The binder covers a patch on a putative pre-16S rRNA nuclease from Lentisphaerota where a strand and its adjoining loop lie beside helices and the C-terminal tail. The surface mixes hydrophobic side chains with acidic and basic ones. Set against it is a 63-residue minibinder, two helices joined by a short loop.

The target sequence is MRILGIDYGTVRTGVAMSDPLGMLAHPLEAIKISYMKDLIDAIAALSMKNGVEKIIIGLPKHMNGDESDSSKKVRELASELEKKLNIPILLYDERLTTSAAEKLLIETDMSRKKRKEKIDSLAASIILQGYLDSMPITGVE

The starting binder is QSIEEMIRKAAEAVYEESQEYFEFFEDIEEEGDDEVLMLLLSFFYSTFRRYFSRFFRALRRRQ

A model of the two together, with the target as the first chain:
């Protein structure tokens, strides 16, 4: 099962992909699109090309019931992707990550200033892996 | 699925995913960002160790 991970950003959106068994995540090249309609189209095209069967989108941390512009954008992205792809779209609370993963997310955000496109997607990979770690191992468990 | 087939598929997945991370290690090393590199290596190690622990535990239950 190919699962796509998304870390939404207003300028760049981080992208990660699972192995075909849906057990391990790796980062992909970030999508540098700020306009929501074009971003939706790019994610949909990537998903169809790779036979993606589920998309995990991180919800921003520190949202104690209050909506922010970021969480509103994430919910819009999820709704439109579900309509376009007709596959499960799950919002994953980033606060469910381990403390080690949280530290890496913070350090990754600080390193984005260094213009490495692949580092932009490391956060998406951490988020996707957190989801995969919560799932039964396919064909074993 | 036989136990041997499950082990083979898991090994192939780990090998392929490790190769995807190899490029990231090289890129970060070239940029000289040692703090991110150390955290990435730690995250990589913890992730694969946890996966293997879960995988082998599940295989023992099936035997």
């Amino acid at each position: 099962m190919r699962i796509l991970g998304i870390d939404y950003g207003t300028v760049r959106t981080g992208v990660a992909m699972s192995d075909p068994l849906g057990m391990l995540a790796h980062p992909l090249e970030a999508i540098k699109i700020s306009y929501m309609k074009d971003l939706i189209d790019a994610i949909a095209a990537l998903s169809m090309k790779n036979g993606v069967e589920k998309i995990i989108i991180g919800l921003p941390k520190h949202m104690n019931g209050d909506e922010s512009d970021s969480s509103k954008k994430v919910r819009e992205l999820a709704s439109e992707l579900e309509k376009k792809l007709n596959i499960p779209i799950l919002l994953y609370d980033e606060r469910l990550t381990t403390s080690a993963a949280e530290k890496l997310l913070i350090e990754t955000d600080m390193s984005r200033k260094k213009r490495k496109e692949k580092i932009d997607s490391l956060a998406a990979s951490i988020i996707l892996q957190g989801y995969l770690d919560s799932m039964p191992i396919t064909g074993v468990e | 699925q036989s136990i041997e087939e499950m082990i083979r598929k898991a090994a192939e997945a780990v090998y392929e995913e490790s190769q995807e991370y190899f490029e990231f290690f090289e890129d970060i090393e070239e940029e000289g960002d040692d703090e991110v590199l150390m955290l990435l290596l730690s995250f990589f190690y913890s992730t694969f160790r946890r996966y293997f622990s879960r995988f082998f535990r599940a295989l023992r239950r099936r035997q």

All structures and binding effects here are model predictions, so experiments could tell a different story. Each mutant is built on and compared with the reference, the best design so far, beginning with the starting binder.

The double mutant E17D/F43P ranks lower. In the reference, binder E17 hydrogen-bonds to target H26 and the backbone of D19, while binder F43 rests against target A101, L104 and I126. The mutant cannot be placed reliably on the target. Proline may disrupt the second helix and aspartate may fall short of its partners, but this pair cannot separate those effects.

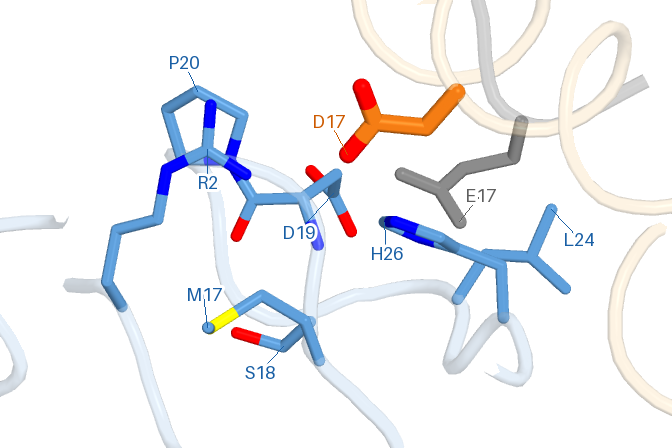
E17D near target D19, L24 and H26, with the old side chain in gray, the new one in orange and target residues in blue. Here and below, any dashes link polar atoms that lie close in one sampled model; the discussion ignores those that don't recur across predictions.

E31R is predicted to diminish binding sharply. The original glutamate, at the end of the first helix, only grazes target K114, and the mutant has no dependable bound structure. Repulsion between arginine and that lysine is plausible, though so faint a contact hardly explains so large a drop.

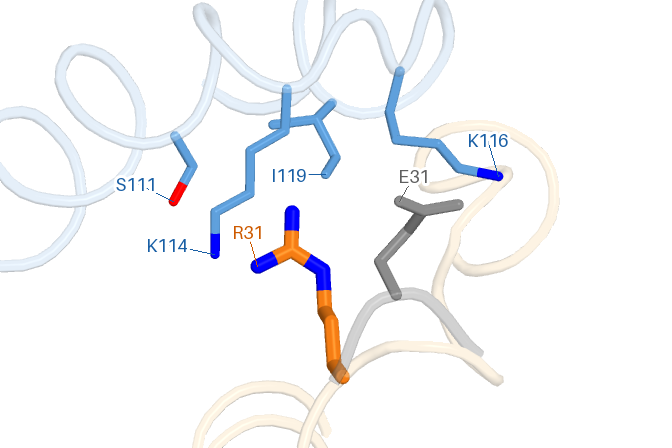
E31R, laid onto the reference's pose, near target K114, K116 and I119.

F43K is less likely to bind, by the model. Its placement is uncertain too, but the phenylalanine it replaces sits among target A101, L104 and I126. Those nonpolar side chains probably offer a charged lysine nothing in return for giving up water.

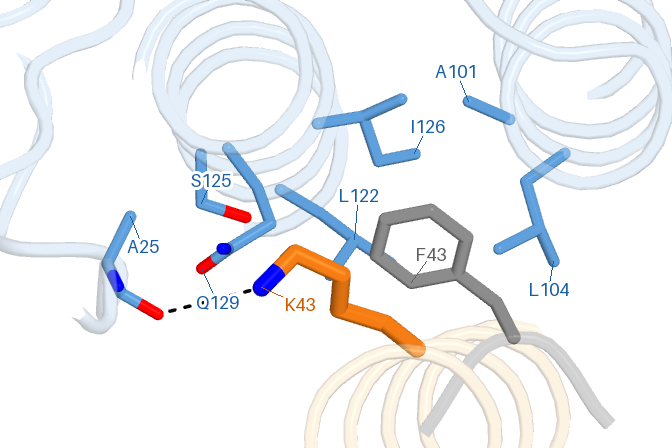
F43K among target A101, L104, L122 and I126.

R62H leaves the ranking about where it is. Near the binder's C-terminus, arginine touches target V140 and hydrogen-bonds to the backbone of G139, whereas histidine holds no lasting contact. These peripheral interactions seem to count for little. The reference stays, as it does after any tie.

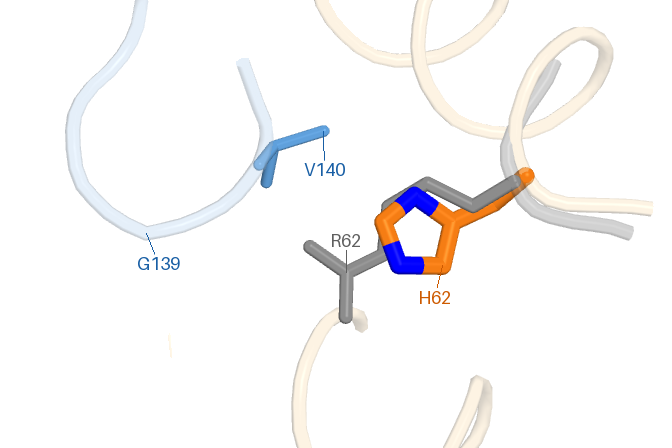
R62H beside target G139 and V140.

Y51F ranks higher and becomes the reference. Either ring on the second helix nestles against target M23, L24 and I137, so the likely benefit is removing a polar hydroxyl from greasy surroundings while keeping the aromatic bulk. Elsewhere, binder F43 picks up target L122.

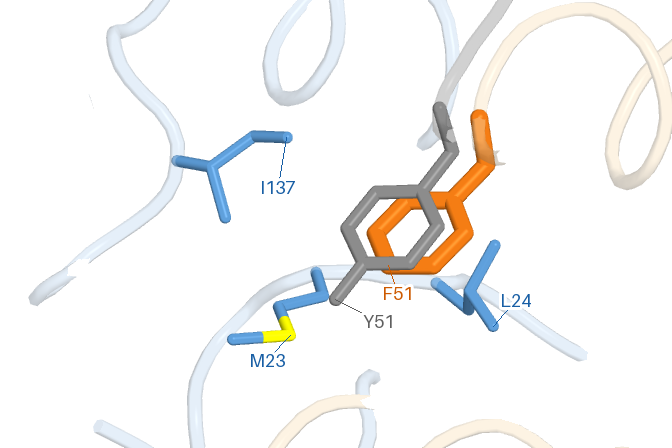
Y51F against target M23, L24 and I137.

With D33W, the design ranks lower. Neither side chain at this loop position contacts the target consistently, yet the binder shifts, and its E17 loses the hydrogen bond to the target D19 backbone. The cost appears indirect, perhaps through a change in loop shape.

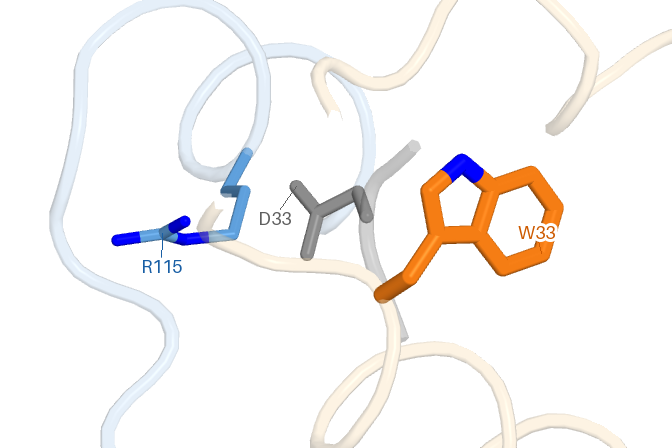
D33W near target R115.

On its own, E17D is predicted to diminish binding. Glutamate reaches from the first helix to target D19, L24 and H26, forming hydrogen bonds with D19 and H26. Aspartate keeps only the L24 contact. The charge is unchanged, which points to the shorter side chain as the problem.

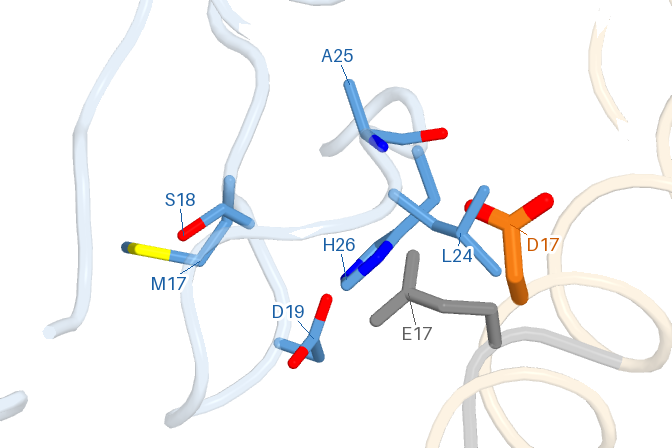
E17D facing target D19, L24 and H26.

Y21W is far more likely to bind, by the model, and is carried forward. Like tyrosine, this first-helix tryptophan hydrogen-bonds to the backbone of target A25 and lies against H26 and P27, but it also reaches L122. The larger indole seems to bridge the target's strand and helix while still supplying a hydrogen-bond donor.

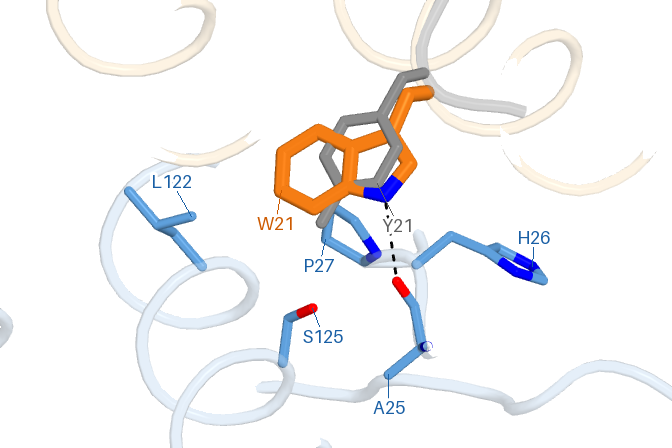
Y21W among target A25, H26, P27 and L122.

F24Y ranks far lower. The binder's phenylalanine touches target P27, L28, K118 and S121. Tyrosine hydrogen-bonds to the K118 backbone but gives up L28 and S121, and binder D33 and V36 lose hold of target R115. Accommodating the hydroxyl may disturb more packing than its hydrogen bond is worth.

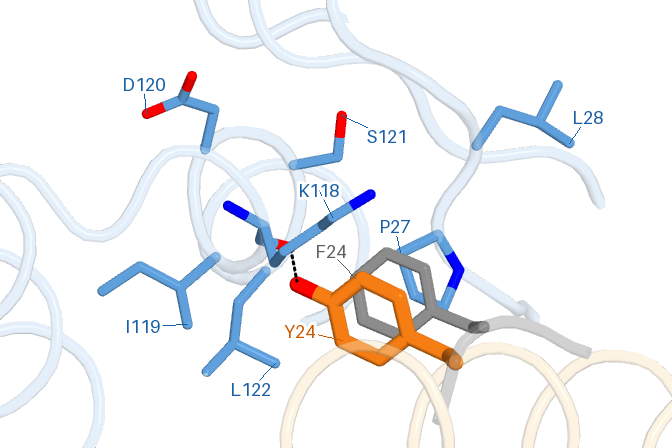
F24Y near target P27, L28, K118 and S121.

Together, A13V/L40A are predicted to boost binding, and both enter the reference. On the first helix, alanine touches only target D19, while valine adds M23 and L24. On the second, trimming leucine to alanine nearly removes a contact with target L122. Fuller hydrophobic packing by valine is an appealing explanation, but neither replacement is tested alone.

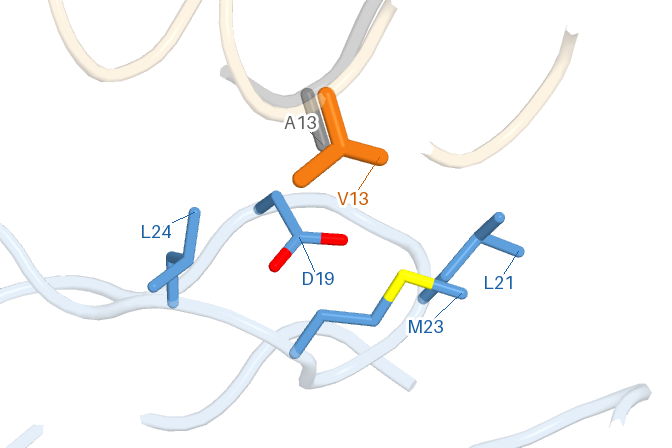
A13V beside target D19, M23 and L24.

D27E makes no real difference to the ranking. Both acids form a salt bridge from the first helix to target K118, whose flexible side chain can presumably meet either length.

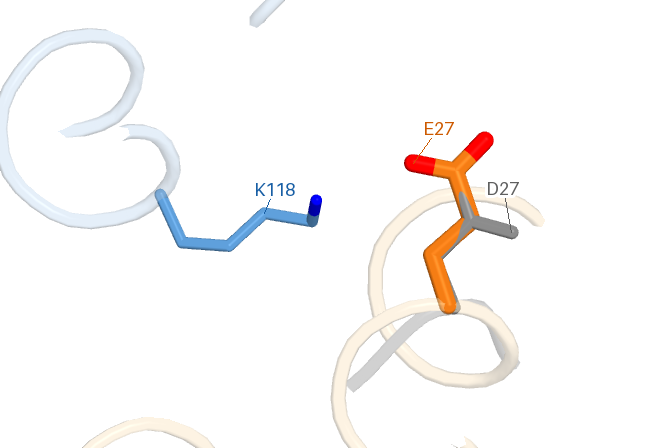
D27E opposite target K118.

Reversing that charge with D27K also ranks about level. The salt bridge disappears, and lysine only brushes target E29 and K118, suggesting that this ion pair adds little.

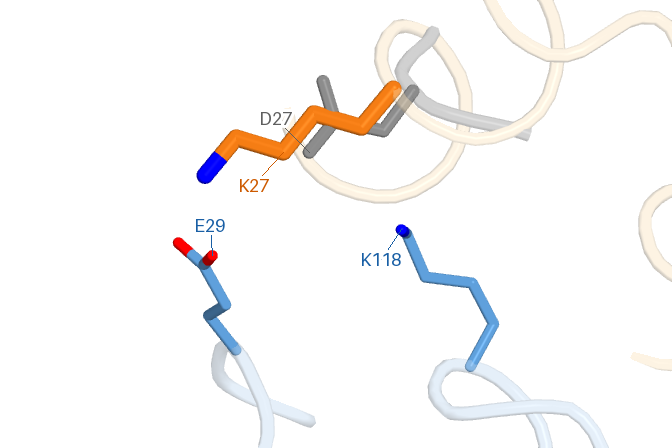
D27K near target E29 and K118.

E31Q is about as likely to bind as the reference, by the model. Glutamate skims target K114 and K118, and glutamine skims only K118. A negative charge here is apparently optional.

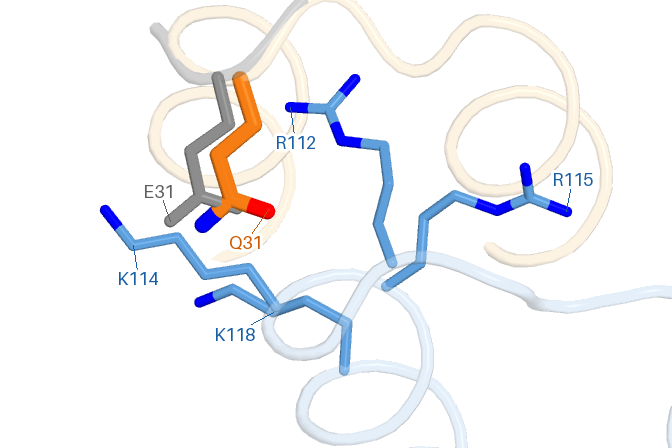
E31Q near target K114, R115 and K118.

Predicted binding holds steady with G32Q. Neither glycine nor glutamine in this binder loop keeps a contact with the target. Binder E31 gains a backbone hydrogen bond to target R112 and binder R50 loses its salt bridge to target E102, with no evident net effect.

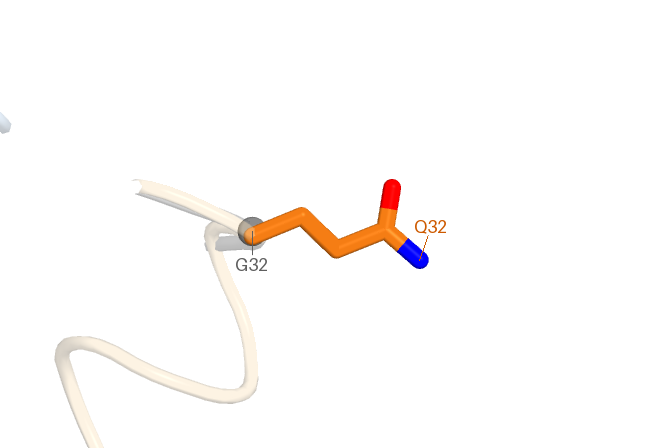
G32Q in the binder's loop, with no target residue close enough to draw.

E31D ranks much the same as the reference. Where glutamate makes only glancing contact, aspartate forms salt bridges with target K114 and K118. Exposed charges are already well solvated, which may be why pairing them brings no advantage.

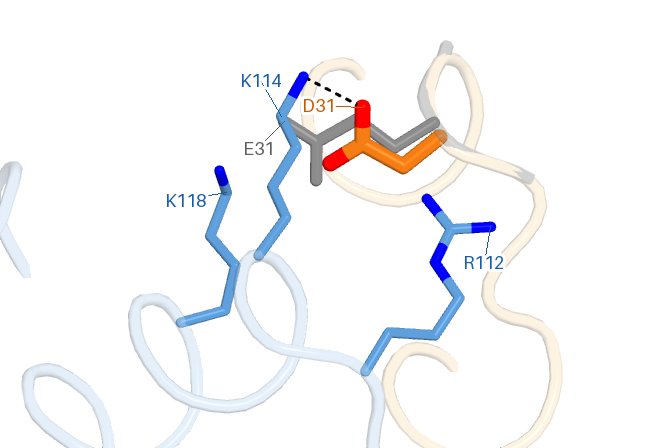
E31D beside target R112, K114 and K118.

W21V is predicted to diminish binding greatly. Valine loses tryptophan's hydrogen bond to the target A25 backbone and its packing with P27 and L122, and it scarcely reaches H26. Along with the tyrosine comparison, this suggests that the site rewards a large ring bearing a donor.

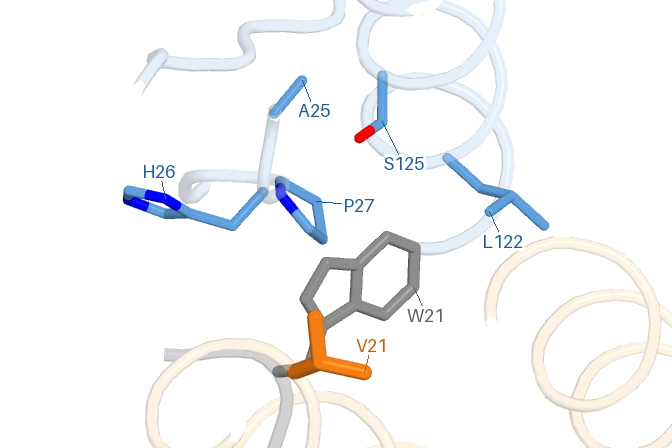
W21V among target A25, H26, P27 and L122.

For E17Q, the ranking is essentially unchanged. Glutamine keeps the packing with target D19, L24 and H26 and the hydrogen bond to H26. It loses the bond to the D19 backbone but also removes a like charge near that aspartate, a possible trade-off. Given the result for E17D, reach seems to matter more than charge.

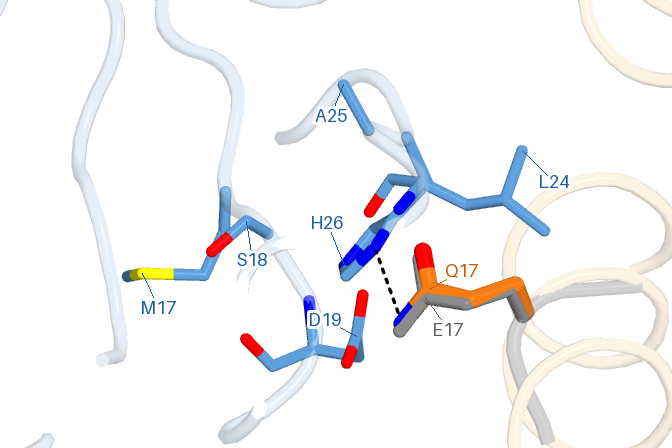
E17Q facing target D19, L24 and H26.

F51S makes the design much less likely to bind, by the model. Phenylalanine spans target M23, L24 and I137, whereas serine touches only L24. A small polar side chain probably leaves this hydrophobic patch poorly covered, consistent with the earlier preference for a ring without a hydroxyl.

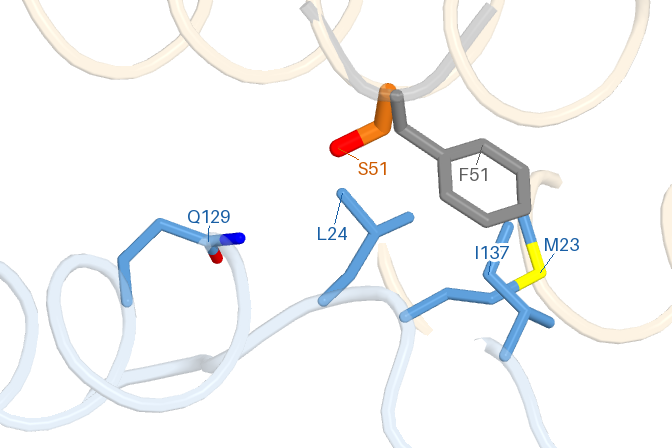
F51S against target M23, L24 and I137.

E35R ranks on a par with the reference. Near the start of the second helix, glutamate pairs with target R115, while arginine pairs with target E107 instead. Having a partner for either charge may explain the tolerance.

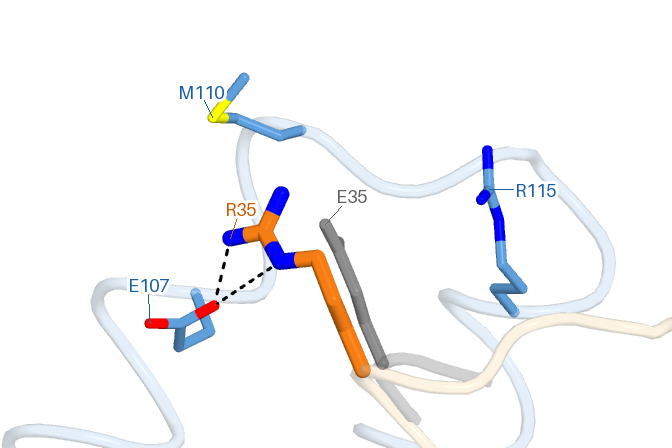
E35R near target E107, M110 and R115.

The best design overall carries A13V/Y21W/L40A/Y51F. It ranks far higher than the start, and its interface is predicted with confidence.

Its sequence is QSIEEMIRKAAEVVYEESQEWFEFFEDIEEEGDDEVLMLALSFFYSTFRRFFSRFFRALRRRQ

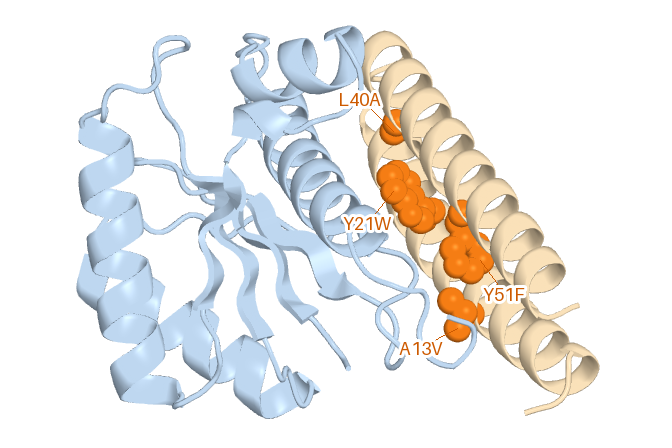
The final complex, with the target in pale blue, the binder in pale orange and side chains that differ from the start as orange spheres.

Against this target, the predictions favor well-fitted aromatic side chains. Binder position 21 does best with tryptophan, which bonds to the target A25 backbone and spans H26, P27 and L122. Phenylalanine is preferred to tyrosine at binder position 51, against target M23, L24 and I137, and at binder position 24, against target P27 and K118. It also beats lysine at binder position 43, by target L122 and I126. Binder position 17 needs the reach of glutamate or glutamine to meet target H26, and valine at binder position 13 with alanine at 40 is favored as a pair.

The predictions disfavor shrinking binder positions 17, 21 or 51, as well as placing arginine at 31 or tryptophan at 33. Binder positions 27, 32, 35 and 62 tolerate the replacements tried, and extra salt bridges at the rim bring no predicted gain, so the central packing and its hydrogen bonds deserve attention first.